User: The target is the bacterial addiction module toxin RelE: MAFRLKFSSRALRETGEAQEWYELQNPGLGEEFIAAMELQLKRLEQAPLLYAEVIPDVRRALLPRFPYGLFYAVRGNLVHVLAVLHDARNPNRWPKTR

The starting nanobody, numbered sequentially, is: EVQLVESGGGLVQPGGSLRLSCAASGFTFSSYSMSWVRQAPGKGLEWIGRIFRSGLPLYNPSLKSLVTISRDNSKNTLYLQMNSLRAEDTATYYCATSERRGTSILDFTYWGQGTTVTVSS

Folding the sequences together gives this model.
């Protein structure tokens, strides 16, 4: 019923960097960041086409509470999370599918 | 009925690598976050990290450069990859989970029996 999730090595690294940065700001805040990601990922498992493409074949879902975007592509029933980036500071860092 | 069974431990030389597995049964594995915990001889429990149902990991900052946690929900299996092992990584390694997040990162309802890793030349 739900879509499958897959994470690129880039997305995993960026998630870990963000989680670590938030944890250094306040104990427990890193886990809150991951929880916000889990909420958005659950929405993507159900309805990944809700969010519009920001560049060809790449969509962006913004996290609640945190200024981060989940960048992903949809291929069949797969949601491939490509990058996890701080909100729109530098579009040149956005992932490329081609 | 819930069972967690670790495997893959053994003797490894310093600088070596080892992959531990945790086979889960008796519950819906894909719905639970899973953790790895270790206990060195004569020491207390040390949380290594957690992996959420989505596959996102969260690591103890002091260990994150040494370990990678992954899961395969289709095989009901949790993994711990350890690299560049040192003598201080000698420990019994456990997988663990709970039905609800507790007030402590070590407050788990279900534990495996553990698998022993010895790092020695």
């Amino acid at each position: 019923m739900a879509f499958r999730l897959k994470f690129s090595s880039r997305a995993l690294r960026e998630t870990g960097e963000a989680q670590e940065w938030y944890e250094l700001q306040n104990p427990g805040l890193g886990e809150e960041f991951i929880a916000a990601m889990e909420l958005q990922l659950k929405r993507l498992e159900q309805a990944p086409l809700l969010y519009a493409e920001v560049i060809p074949d790449v969509r962006r879902a913004l996290l609640p509470r945190f200024p981060y975007g989940l960048f992903y592509a949809v291929r069949g029933n797969l949601v491939h999370v490509l990058a996890v980036l701080h909100d729109a500071r530098n579009p040149n860092r956005w992932p490329k599918t081609r | 009925e819930v069972q967690l069974v670790e495997s893959g431990g053994g003797l490894v030389q310093p600088g070596g690598s080892l992959r531990l597995s945790c086979a889960a049964s008796g519950f819906t594995f894909s719905s639970y976050s899973m953790s790895w915990v270790r206990q060195a001889p004569g020491k207390g429990l040390e949380w290594i990290g957690r992996i959420f149902r989505s596959g996102l990991p969260l690591y103890n900052p002091s260990l994150k450069s040494l370990v990678t946690i992954s899961r395969d929900n289709s095989k009901n299996t949790l993994y711990l990859q350890m690299n560049s092992l040192r003598a201080e990584d000698t420990a019994t390694y456990y997988c663990a989970t709970s039905e609800r997040r507790g007030t402590s990162i070590l407050d788990f309802t279900y534990w495996g029996q553990g698998t022993t890793v010895t790092v020695s030349s």

Reply: All structures and outcomes discussed here are model predictions, not experimental findings.

User: What does S54M in the binder's CDR2 do?

Reply: S54 starts with a hydrogen bond to target E38. The substitution is predicted to stabilize the complex, giving the best design so far. The pose shifts, and M54 rests against target F7 and L41. Binder R53, L56 and R101 gain contacts with target E38, G16 and A35, respectively, while L56 leaves target F7. Methionine probably reaches a hydrophobic patch that serine is too short and polar to use.

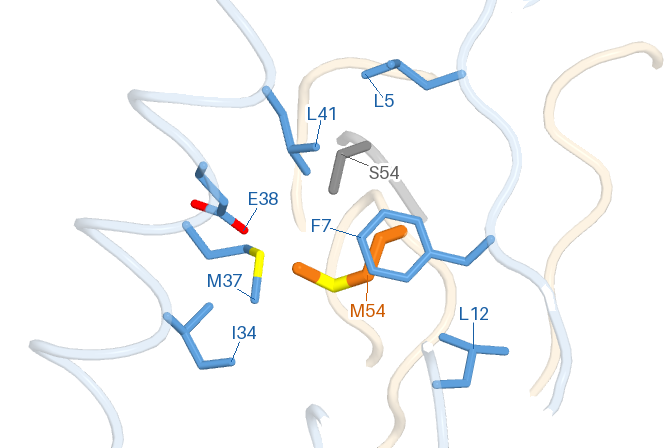
S54M near target F7, E38 and L41, with the old side chain gray, the new one orange and target residues blue. Each close-up shows one of several predicted models, with close polar atoms joined by dashes; the description keeps to bonds found in a majority of the models.

User: Building on that, what about R53S/M54F?

Reply: In CDR2, R53 touches target E38 and forms a salt bridge with E45, while M54 meets target F7 and L41. The pair is predicted to leave stability about the same and is not kept. S53 hydrogen-bonds to target E38, and F54 spreads across target F7, L12, T15, I34, E38 and L41. The two changes may offset each other, or each may matter little.

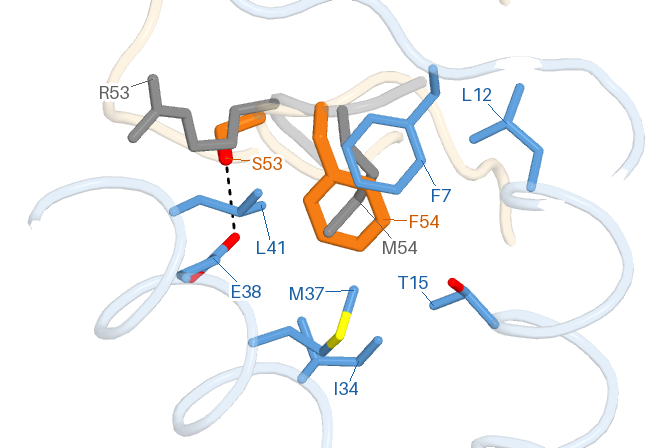
R53S/M54F with target F7, I34, E38 and L41.

User: How does R101W in CDR3 fare?

Reply: R101 lies against target A35 and E38, forming a salt bridge with the latter. Tryptophan is predicted to destabilize the complex strongly, so arginine stays. No reliable pose emerges, but a bulky, neutral ring plausibly suits this acidic stretch of helix poorly.

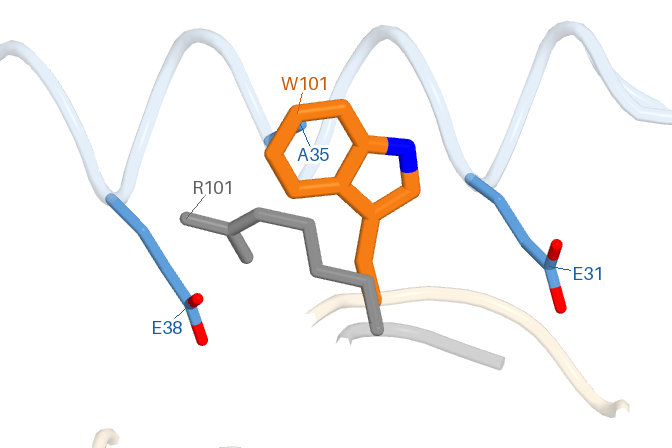
R101W beside target E31, A35 and E38.

User: And F52S/T103N?

Reply: F52 in CDR2 leans on target I34, and T103 in CDR3 only grazes target E31. This step is predicted to destabilize the complex greatly and is dropped. The binder cannot be placed with confidence. Losing the aromatic ring is a likely cause, though the substitutions are not separated.

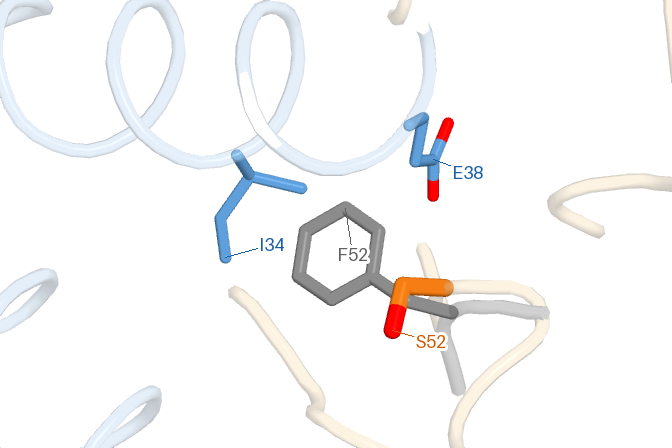
F52S near target I34 and E38.

User: What happens with L58R in CDR2?

Reply: L58 rests on target Q19. Arginine is predicted to stabilize the complex, and it joins M54 in the best design so far. R58 hydrogen-bonds to the target's Q19 and G16 backbone and lies against its E20. A long side chain tipped with hydrogen-bond donors seems to match this polar helix surface better than leucine.

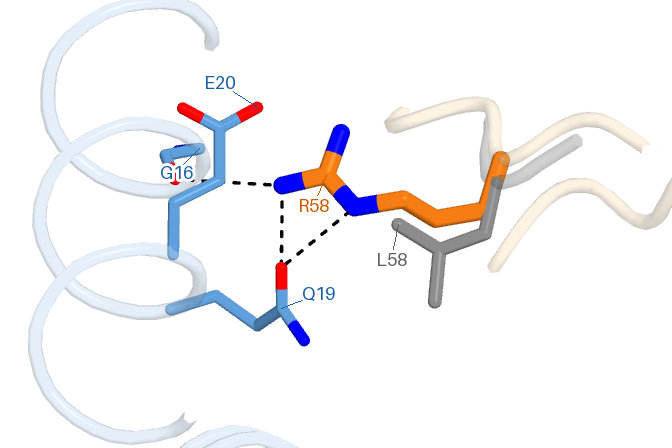
L58R alongside target G16, Q19 and E20.

User: What about G55I/R58L?

Reply: G55 in CDR2 just brushes target L12, while R58 has those contacts with target G16, Q19 and E20. Together the substitutions are predicted to destabilize the complex severely, and neither is kept. There is no dependable pose. Since the same sequence with G55 has one after the first step, isoleucine probably adds its own harm, perhaps by crowding or straining the loop.

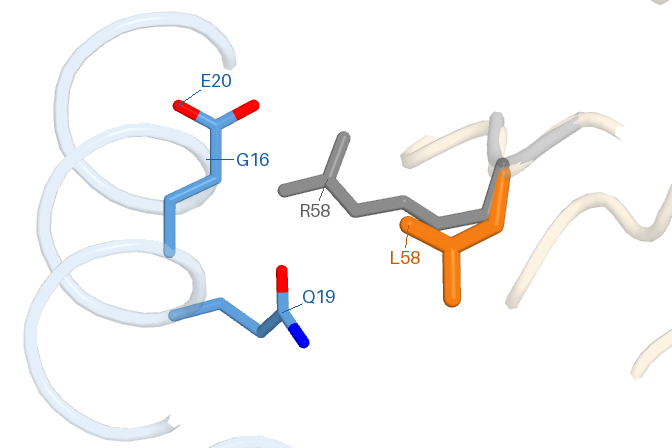
R58L near target G16, Q19 and E20, with the variant laid onto the earlier design's pose.

User: How does R101L compare with the best design so far?

Reply: In that design, R101 only skims target A35. Leucine is predicted to destabilize the complex and is set aside. L101 settles against A35 in a shifted pose. Binder S33 and R50 gain hydrogen bonds to target E38 and Q19, respectively, and binder F52 meets target F7. However, binder R58 loses both hydrogen bonds, and binder R53 no longer rests on target E38. The cost may come from this rearrangement or from removing a positive charge near an acidic surface.

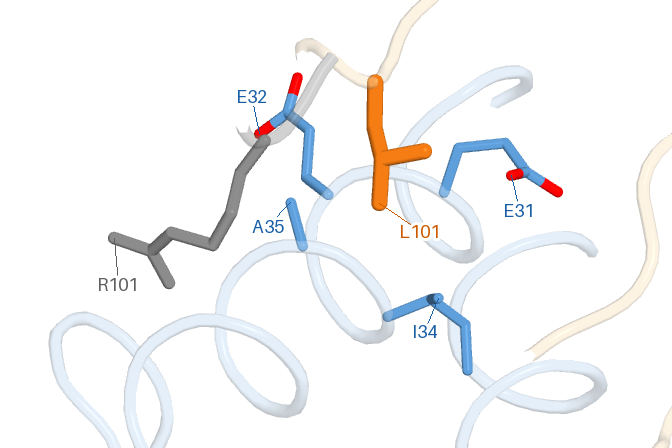
R101L near target E31, I34 and A35, with the old binder laid onto the new pose.

User: What does F52Y/R53S do?

Reply: F52 contacts target I34, and R53 touches target E38 while pairing with E45. The combination is predicted to stabilize the complex and becomes the best design so far. Y52 keeps the I34 contact, lies against target E31 and hydrogen-bonds to target Q19 and E31. S53 nestles against target E38, bonding through both backbone and side chain. These bonds probably outweigh the lost salt bridge, although neither substitution can take the credit alone.

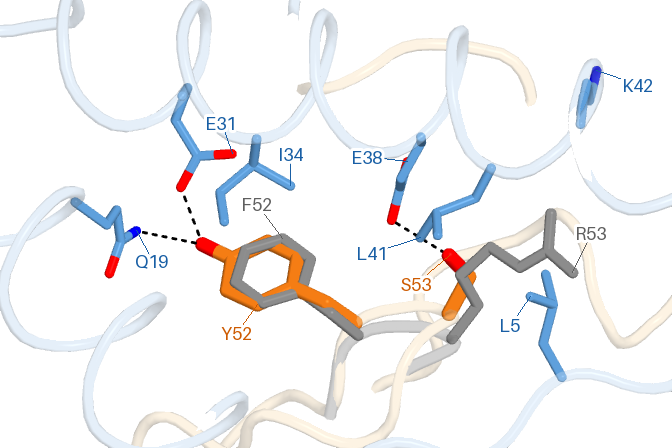
F52Y/R53S among target Q19, E31, I34 and E38.

User: And L56K in CDR2?

Reply: L56 sits over target T15 and G16. Lysine is predicted to destabilize the complex sharply, so leucine remains. The pose is too uncertain to interpret, but this close approach to the helix may tolerate a charged group poorly.

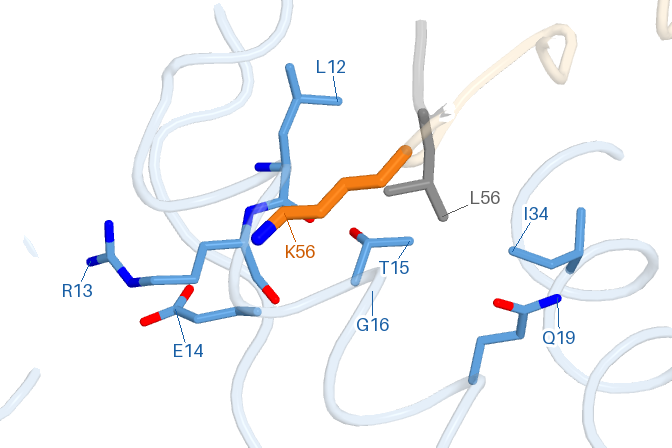
L56K near target T15, G16 and Q19, with the variant laid onto the earlier design's pose.

User: What comes of Y52L?

Reply: Y52 bridges target Q19 and E31 and touches I34. This substitution is predicted to destabilize the complex greatly and is discarded. L52 retains only the I34 contact. Binder S53 loses its packing and backbone bond with target E38, and binder R58 loses its bond to target G16. Binder L56 gains target L12, and binder R101 gains target I34 and a salt bridge to E31, apparently without compensating. Tyrosine likely both makes its own bonds and helps position its neighbours.

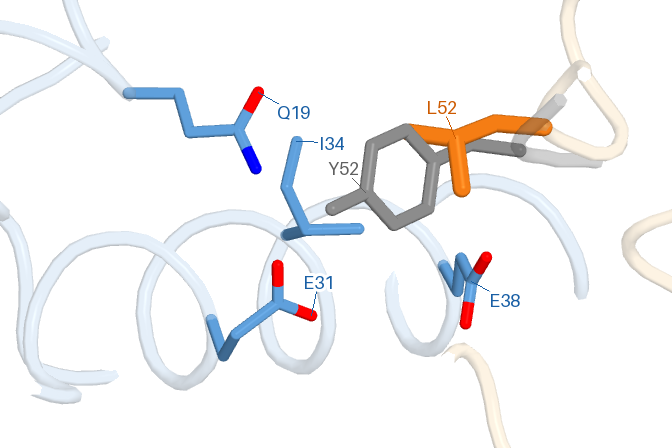
Y52L with target Q19, E31 and I34.

User: How about L56R/R58K?

Reply: L56 covers target T15 and G16, while R58 bonds to target G16 and Q19. The pair is predicted to destabilize the complex strongly and is not carried forward. R56 keeps leucine's contacts and adds a hydrogen bond to target Q19 and a salt bridge to E20. Binder Y52 also gains packing against target Q19, but K58 scarcely reaches that residue. Losing the R58 bonds, placing a charge at binder position 56, or both may outweigh the additions.

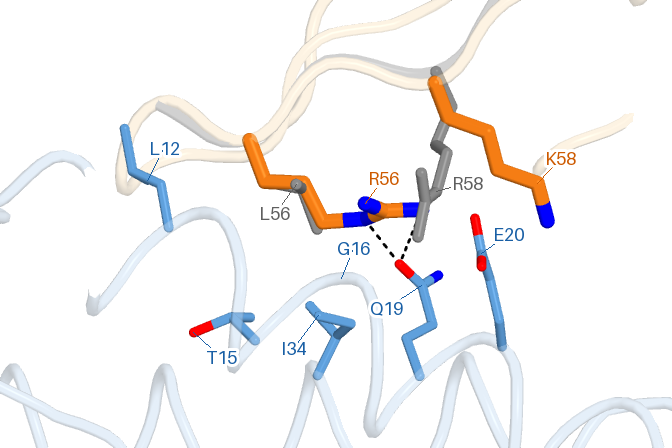
L56R/R58K beside target T15, G16, Q19 and E20.

User: What is the effect of Y52W/S53G?

Reply: Y52 engages target Q19, E31 and I34, and S53 holds target E38. Replacing both is predicted to destabilize the complex severely, so both stay. No trustworthy pose results. Tryptophan is bulkier than tyrosine and lacks its hydroxyl, while glycine has no side chain to bond with, so either could be responsible.

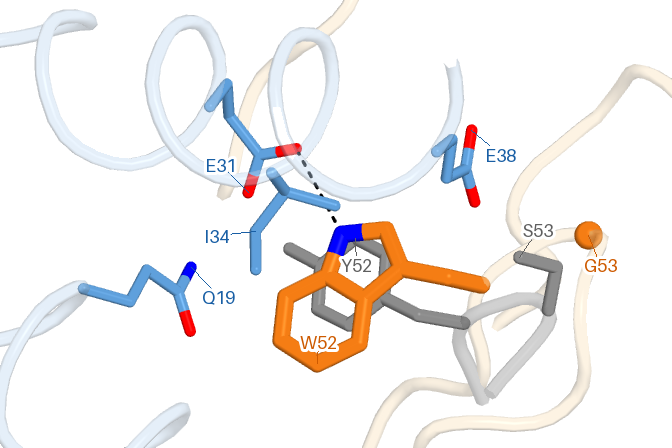
Y52W/S53G near target Q19, E31, I34 and E38.

User: And S31G/Y52T?

Reply: Binder S31 in CDR1 makes only glancing contact with target K42, whereas Y52 meets target Q19, E31 and I34. This step is predicted to destabilize the complex heavily and is rejected. The binder's placement is unresolved. Threonine is probably too short to stand in for tyrosine, though S31G may contribute.

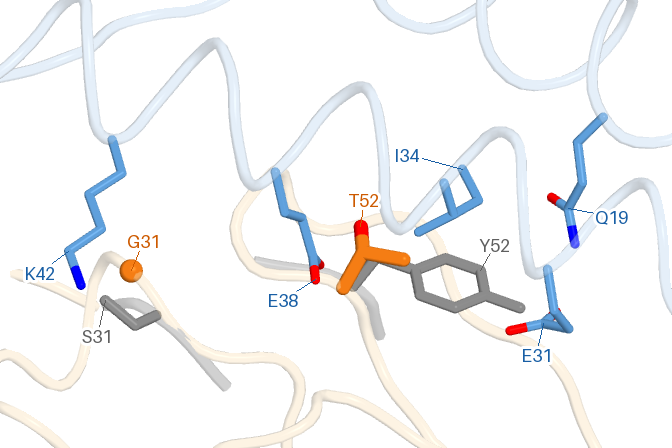
S31G/Y52T with target Q19, E31, I34 and K42.

User: What does R101K do?

Reply: R101 now rests on target A35 and forms a salt bridge with E38. Lysine is predicted to destabilize the complex, so arginine is retained. K101 makes the same contacts, which leaves the difference unexplained. Positive charge alone does not seem sufficient.

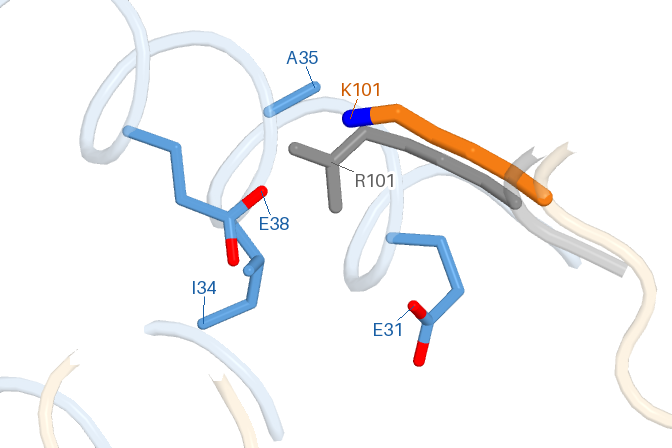
R101K beside target A35 and E38.

User: How does S53H fare?

Reply: S53 fits against target E38, with backbone and side-chain hydrogen bonds. Histidine is predicted to destabilize the complex by a wide margin and is dropped. H53 still touches E38 but makes neither bond, and binder M54 loses target L41. Size alone is an unlikely explanation, since arginine is accommodated here earlier. The rigid ring may instead keep the loop from seating closely.

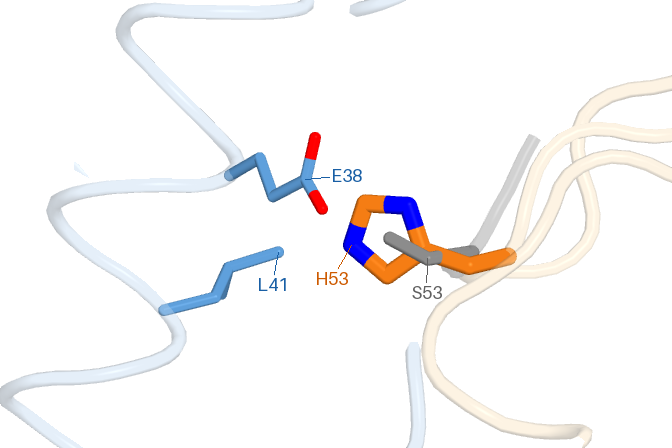
S53H near target E38 and L41.

User: What about R58Y?

Reply: R58 hydrogen-bonds to the target's Q19 and G16 backbone. Tyrosine is predicted to destabilize the complex, leaving the best design so far unchanged. Y58 finds no consistent contact, binder Y52 loses its bond to target Q19, and binder M54 loses target I34. The stiff ring probably cannot reproduce arginine's reach and bonding geometry.

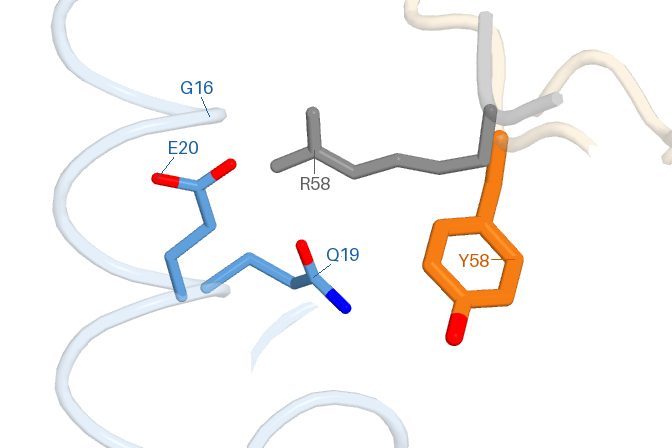
R58Y alongside target G16, Q19 and E20.

User: Which design is best overall?

Reply: It carries F52Y/R53S/S54M/L58R: EVQLVESGGGLVQPGGSLRLSCAASGFTFSSYSMSWVRQAPGKGLEWIGRIYSMGLPRYNPSLKSLVTISRDNSKNTLYLQMNSLRAEDTATYYCATSERRGTSILDFTYWGQGTTVTVSS

Relative to the start, these substitutions are predicted to stabilize the complex greatly, with moderate confidence in the modelled interface.

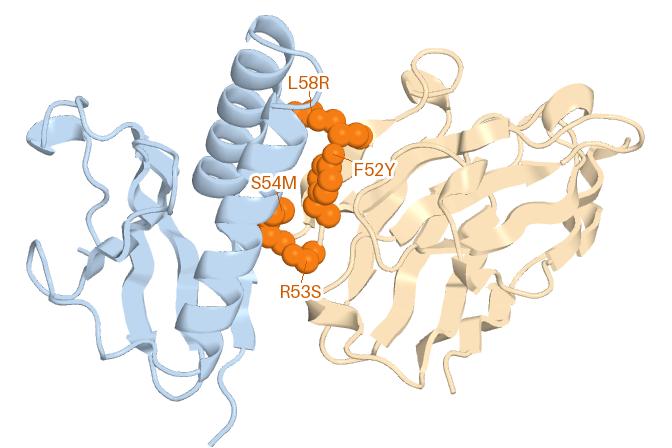
The whole final complex, with the target pale blue, the binder pale orange and the side chains that differ from the start as orange spheres.

User: What does this target want from a binder?

Reply: The predictions favor an interface carried mainly by CDR2, combining hydrophobic packing with well-placed hydrogen bonds. Binder position 54 calls for a sizeable nonpolar side chain against target F7, I34 and L41. Methionine serves, and phenylalanine is comparable when paired with R53S. Leucine at binder position 56 covers target T15 and G16.

Around these, the favored binder residues are Y52, linking target Q19 and E31 while touching I34; S53, bonding to target E38; and R58, reaching target G16 and Q19. In CDR3, R101 near target A35 and E38 is preferred over lysine, leucine and especially tryptophan.

On the binder, the predictions argue against leucine at 52, histidine at 53, lysine at 56 and leucine or tyrosine at 58, and for keeping glycine at 55 rather than isoleucine. Serine, threonine or tryptophan at 52 and arginine at 56 also look unpromising, though they appear only alongside other substitutions.